Q: The target is the ethanolamine utilization protein EutQ: MTTEKTLPRVMRFGDLAFQPREEKPEMAQLAEIVGEQDGTPLSAGYARLSNARIEWTVLYDEVVTVMEGSIKIHTPQGVLQAGPLDCIWLPAGTPLIYEAESALIHYCLHPSNWASARTAA

The starting minibinder is: SKNLTIEELKAKFEEIVELALKSENVSEYYKASFRSVLDWFRDYVEKGEGLSAAQQGYNHVRAALQFYGGLSEEILSKLRELAENLLNYIRANQ

A: Every structure and binding outcome here is a model's prediction, not a measurement.

Q: In the first trial, does the R80→A + E84→I variant bind the target less well than the template, meaning the best design so far?

A: Yes, it is predicted to bind far less well. Both binder residues sit on helix 4 without lasting contact with the target, and the variant cannot be placed reliably, so the contacts don't explain the loss. The starting design remains the template.

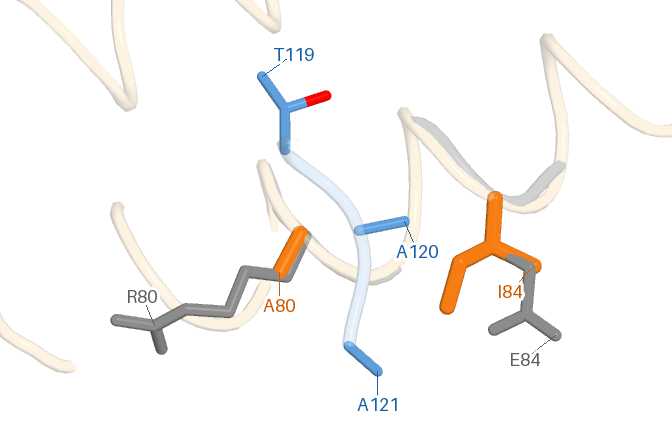
R80→A + E84→I laid onto the template's pose, with old side chains gray, new ones orange and target residues T119, A120 and A121 blue. These views use one predicted model apiece and draw its polar contacts as dashes; the discussion ignores those that don't recur across predictions.

Q: Is the Y68→T variant a weaker or stronger partner for the target?

A: Much weaker, the prediction says. Y68, in a binder loop, lies against the target's G93 and hydrogen bonds to its backbone. With threonine, no trustworthy complex emerges, perhaps because its short side chain cannot reach as far.

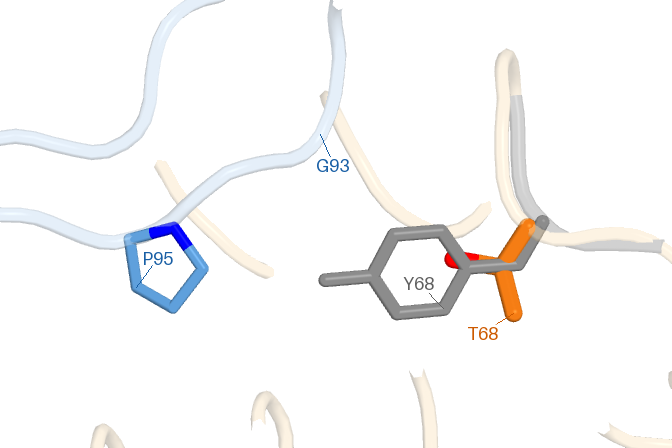
Y68→T beside target residues G93 and P95.

Q: What's the binding outcome of W40→G + H60→F?

A: No meaningful shift is predicted. The binder's W40, on helix 2, covers the target's E55, W56, P95, L96 and I97, contacts that glycine gives up. On helix 3, H60 rests on the target's T57, which phenylalanine only grazes, while the binder's F67 gains the target's G93. The tryptophan may matter less than its footprint suggests. Ties leave the template unchanged.

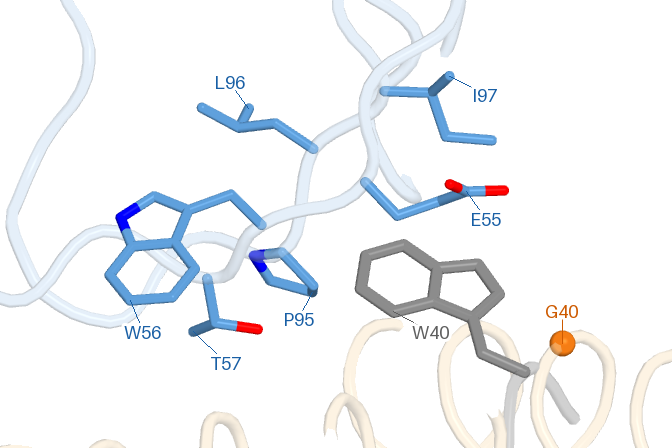
W40→G with target residues E55, W56, T57, P95, L96 and I97.

Q: Is Y58→L expected to increase the binder's affinity for the target?

A: No; no change is expected. The tyrosine, on helix 3, only brushes the target's T119, and leucine makes no persistent contact, so there seems little to lose.

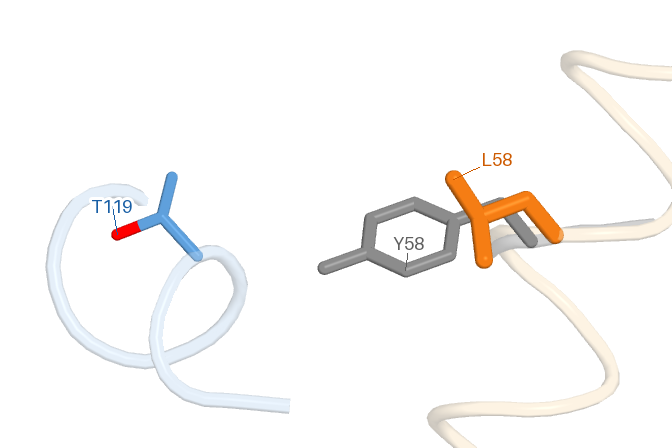
Y58→L near the target's T119.

Q: Is H60→Q likely to hurt the interaction with the target?

A: Yes, it is predicted to hurt it badly. Histidine leans on the target's T57, whereas the glutamine variant finds no convincing position. Since phenylalanine is tolerated here alongside W40→G, a flexible polar amide may be a poor substitute for a ring's packing surface.

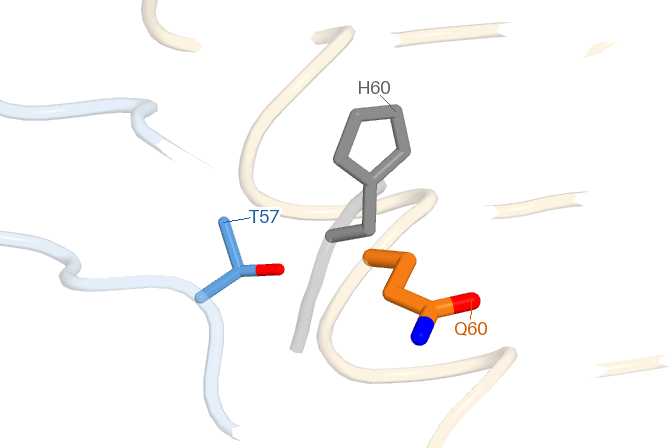
H60→Q beside the target's T57.

Q: How does V37→E + Y68→D affect how well the binder recognises the target?

A: Predicted recognition suffers greatly. The binder's V37, on helix 2, touches the target's P95, and Y68 bonds to the target's G93 backbone; the variant has no dependable bound structure. Carboxylates probably suit these uncharged spots poorly, being costly to strip of water, but neither replacement can be blamed alone.

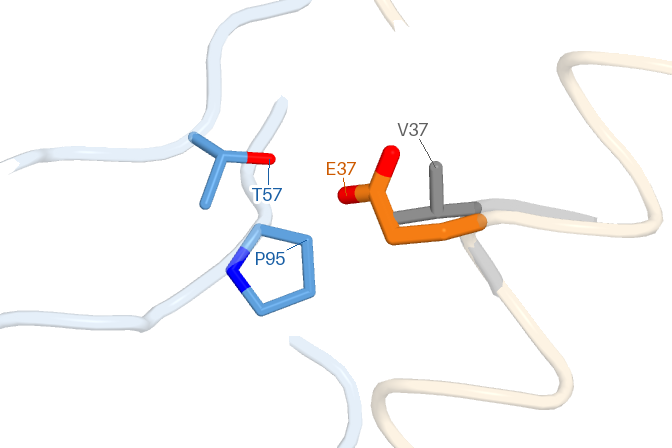
V37→E laid onto the template's pose, with target residues T57 and P95.

Q: Does the R62→E variant bind the target less well than the template?

A: No, it is predicted to bind far better. The arginine, on helix 3, touches the target's L59 and hydrogen bonds to the backbone of its W114. Glutamate keeps the L59 contact and forms a salt bridge with the target's R118, although the binder's H60 leaves the target's T57. The likely gain comes from facing a positive charge with a negative one. This variant becomes the template.

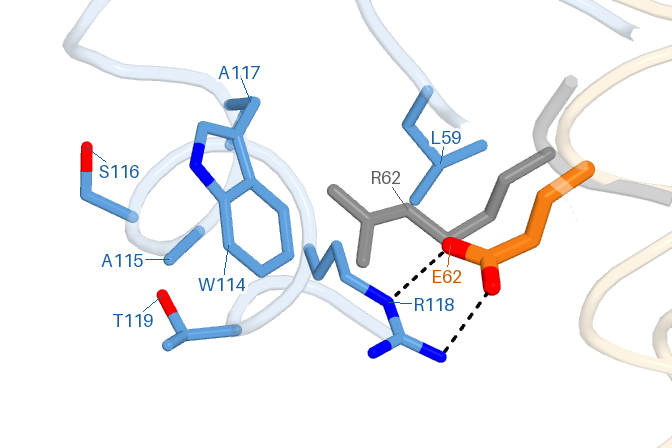
R62→E with the target's L59 and its stretch from W114 to T119.

Q: Is the F67→E variant a weaker or stronger partner?

A: Much weaker, as modelled. The phenylalanine, on helix 3, nestles against the target's L59 and A92. Glutamate touches the target's A92 and G93 but loses L59. A new hydrogen bond from the binder's Q66 to that leucine's backbone apparently cannot make up for the lost hydrophobic cover.

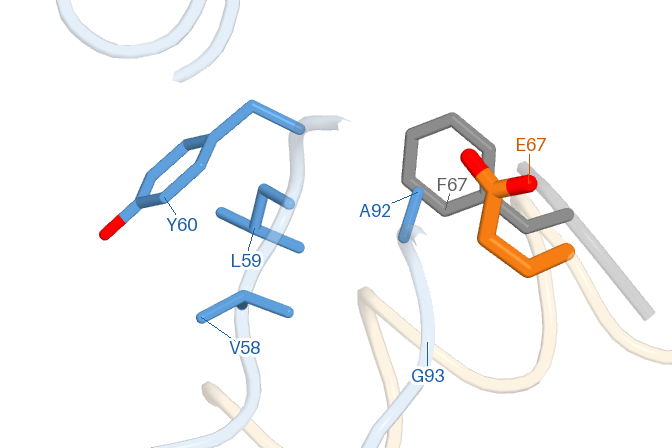
F67→E among target residues V58, L59, Y60, A92 and G93.

Q: What's the binding outcome of N59→R + Y68→F?

A: A large predicted reduction. The binder's N59, on helix 3, meets the target's W56 and T57 and hydrogen bonds to the T57 backbone. Arginine keeps W56 but trades T57 for a salt bridge with the target's E23. The binder's F68 still touches the target's G93 but has no hydroxyl to bond with it. Losing these backbone hydrogen bonds plausibly outweighs the new charge pair, though their shares are unknown.

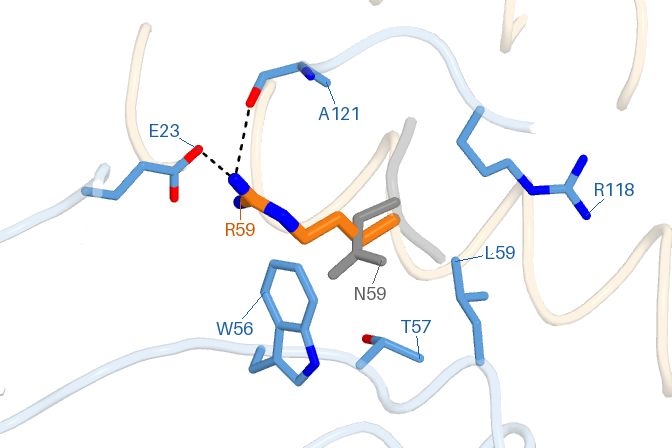
N59→R with target residues including E23, W56 and T57.

Q: Is S36→F expected to increase affinity?

A: Yes, an increase is expected. The serine, on helix 2, reaches only the target's P76. Phenylalanine spreads across the target's H74, T75, P76, P95 and L96, and the binder's W40 picks up the target's E55 and W56. The ring seems to fill a largely nonpolar patch that serine leaves open. The replacement joins the template.

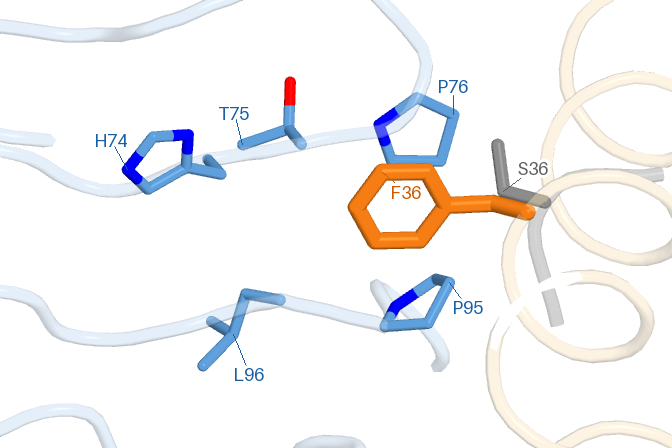
S36→F with target residues H74, T75, P76, P95 and L96.

Q: Is Q55→K + Q56→F likely to hurt the interaction?

A: No, it is predicted to help. On helix 3, the binder's K55 turns a glancing contact with the target's E23 into a salt bridge. Next door, Q56 meets only the target's E55, while phenylalanine also reaches its W56 and P95, and the binder's W40 withdraws from those same residues. Charge pairing, aromatic packing or both could be responsible, and both replacements carry forward.

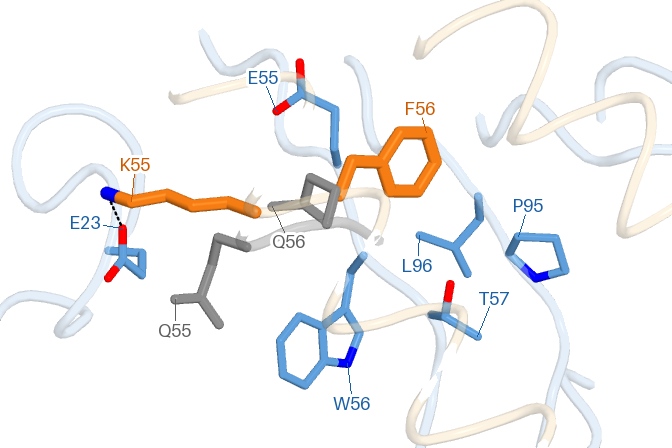
Q55→K + Q56→F with target residues including E23, E55, W56 and P95.

Q: What does F36→L + E62→H do to recognition of the target?

A: Recognition suffers in the prediction. Leucine keeps the target's T75 and P76 but lets go of H74, P95 and L96. Histidine still lies against the target's L59 and R118, without glutamate's salt bridge. Either loss could account for the decline.

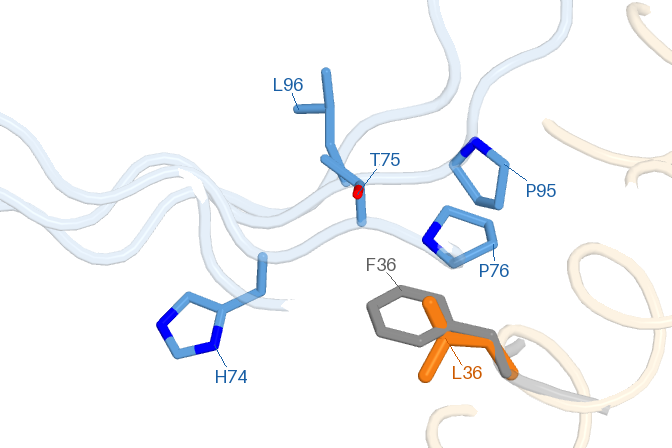
F36→L beside target residues H74, T75, P76, P95 and L96.

Q: Does the F36→V + F56→Q variant bind less well than the template?

A: Yes, less well, by prediction. Valine retains only the target's P76, and glutamine merely skims the target's E55, leaving its W56 and P95. The binder's W40 moves back onto the target's E55, P95 and L96, but apparently cannot stand in for both rings.

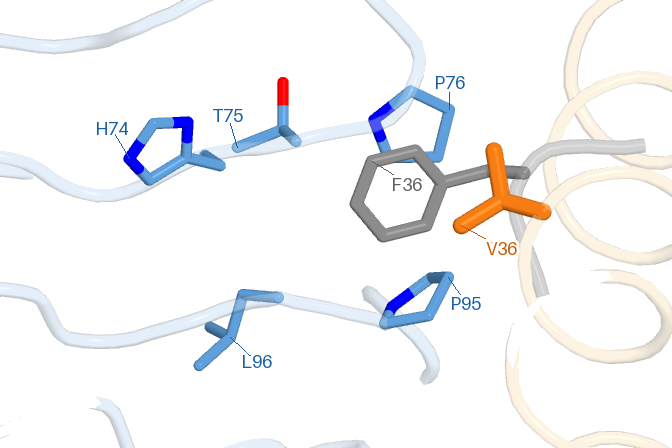
F36→V with target residues H74, T75, P76, P95 and L96.

Q: Is the Y29→F + W40→V variant a weaker or stronger partner?

A: Apparently neither, as computed. The binder's Y29, on helix 2, touches the target's Q77 and hydrogen bonds to its T94; phenylalanine touches both without the bond. W40 now rests on the target's R53 and I97, whereas valine hardly reaches its E55 and I97. The binder's F36 extends to I97 and its H60 bonds to the target's T57, perhaps offsetting packing lost here and elsewhere. The template stays.

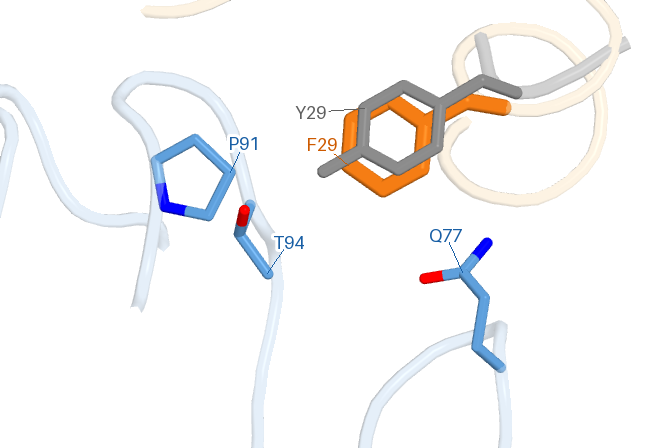
Y29→F near target residues Q77, P91 and T94.

Q: What's the binding outcome of F36→Y?

A: A predicted reduction. Tyrosine hydrogen bonds to the backbone of the target's H74 but loses its L96, and the binder's F56 and H60 slip off the target's P95, with F56 also leaving the target's W56. Accommodating the hydroxyl seems to cost more packing than the bond repays.

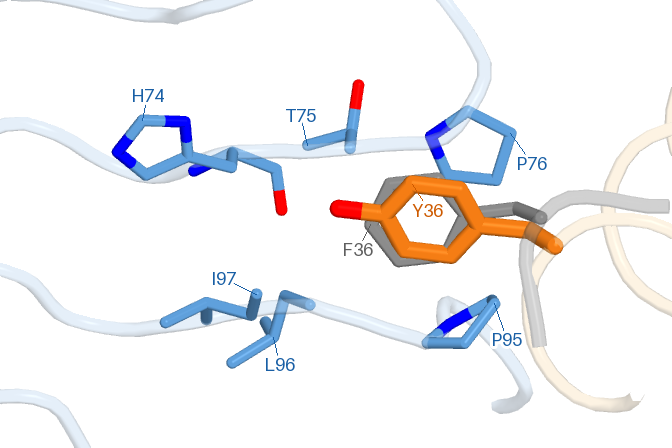
F36→Y among target residues H74 to P76 and P95 to I97.

Q: Is A63→R expected to increase affinity?

A: No; a large decrease is expected. The alanine, on helix 3, sits against the target's T57. Arginine adds the target's W56 and L59 and a bond to the T57 backbone, but brings positive charge close to the target's R118. The binder's F56, N59 and E62 all lose packing, suggesting crowding as well as repulsion.

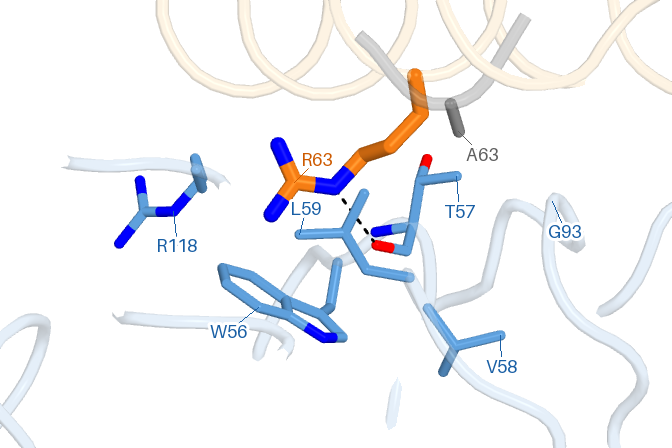
A63→R with target residues including W56, T57, L59 and R118.

Q: Is H60→M likely to hurt the interaction?

A: No, the predicted interaction stays about the same. In this template the histidine touches the target's P95, while methionine just grazes its T57. Given the earlier phenylalanine and glutamine variants, the position seems to accept nonpolar side chains, ring or not, more readily than an amide, although the templates differ. Histidine is kept.

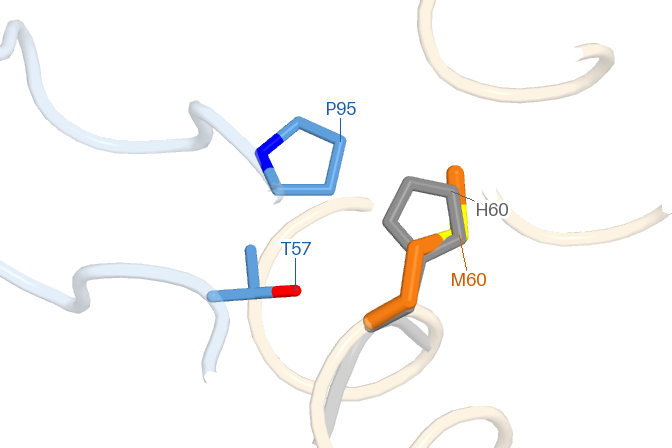
H60→M with target residues T57 and P95.

Q: How does V37→A + W40→I affect recognition?

A: Predicted recognition improves. Alanine eases away from the target's P95, and isoleucine meets the target's E55 and I97 where tryptophan meets R53 and I97. The binder's F36 gains I97 and its H60 bonds to the target's T57, while Y29 loses its bond to the target's T94 and F56 leaves P95. Less bulk on helix 2 may let neighbouring residues settle better, but the credit belongs to the pair. Both enter the template.

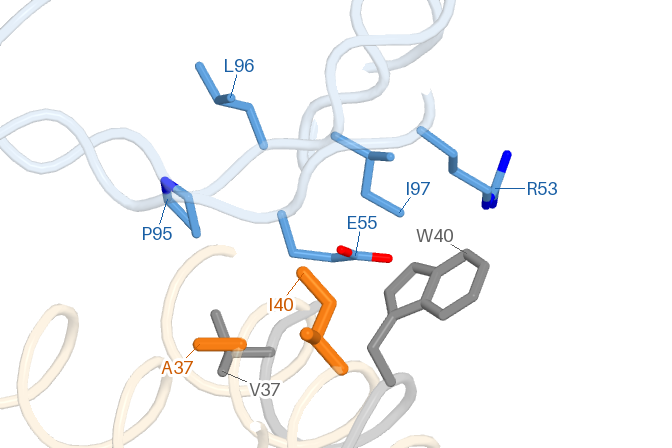
V37→A + W40→I with target residues R53, E55, P95, L96 and I97.

Q: Does the Y58→W variant bind less well than the template?

A: No, it is predicted to bind about as well. Tyrosine scarcely meets the target's R118, while tryptophan lies against it. Leucine makes little difference here either, so the position looks peripheral. The replacement is not kept.

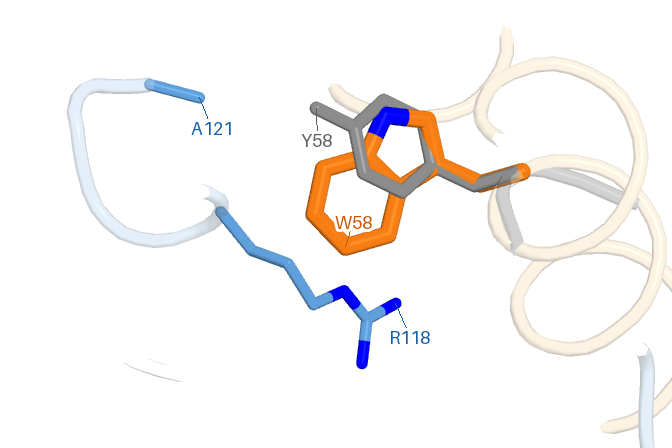
Y58→W near target residues R118 and A121.

Q: Which design ranks best overall?

A: The one carrying S36→F + V37→A + W40→I + Q55→K + Q56→F + R62→E. It is predicted to bind far better than the start, and its interface is modelled with confidence.

Its sequence is: SKNLTIEELKAKFEEIVELALKSENVSEYYKASFRFALDIFRDYVEKGEGLSAAKFGYNHVEAALQFYGGLSEEILSKLRELAENLLNYIRANQ

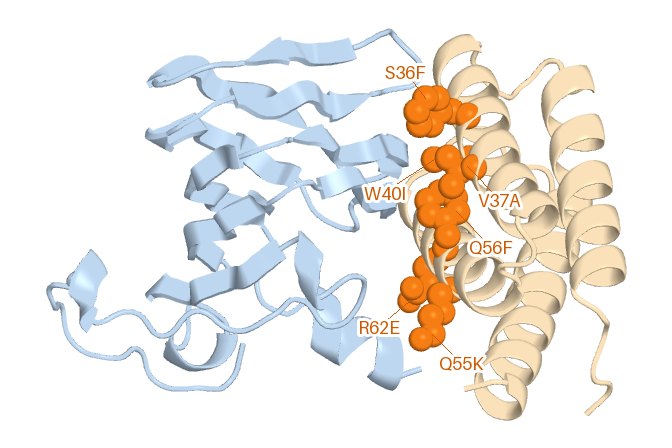
The whole final complex, with the target pale blue, the binder pale orange and side chains that differ from the start as orange spheres.

Q: What does this target want from a binder?

A: The predictions favor a negative charge at binder position 62, facing the target's R118, and phenylalanine at 36, covering the patch around the target's P76, P95 and L96. They also favor phenylalanine at 67 against the target's L59 and A92, tyrosine at 68 bonding to its G93 backbone, and a small residue at 63 beside its T57.

On the evidence of paired replacements only, they favor asparagine at 59 for the target's T57 backbone, lysine at 55 with phenylalanine at 56 for its E23, E55 and W56, and alanine at 37 with isoleucine at 40. Binder position 58 looks permissive, and 29 appears able to spare its hydroxyl.

They argue against arginine at 62 or 63, near the target's R118, and against glutamate at 67, threonine at 68, glutamine at 60, and tyrosine or a smaller side chain at 36. They also favor leaving the binder's R80 and E84 in place, though the contacts give no reason. In these models, an extra hydrogen bond or salt bridge is a poor trade when it disturbs the packing and backbone bonds that carry the interface.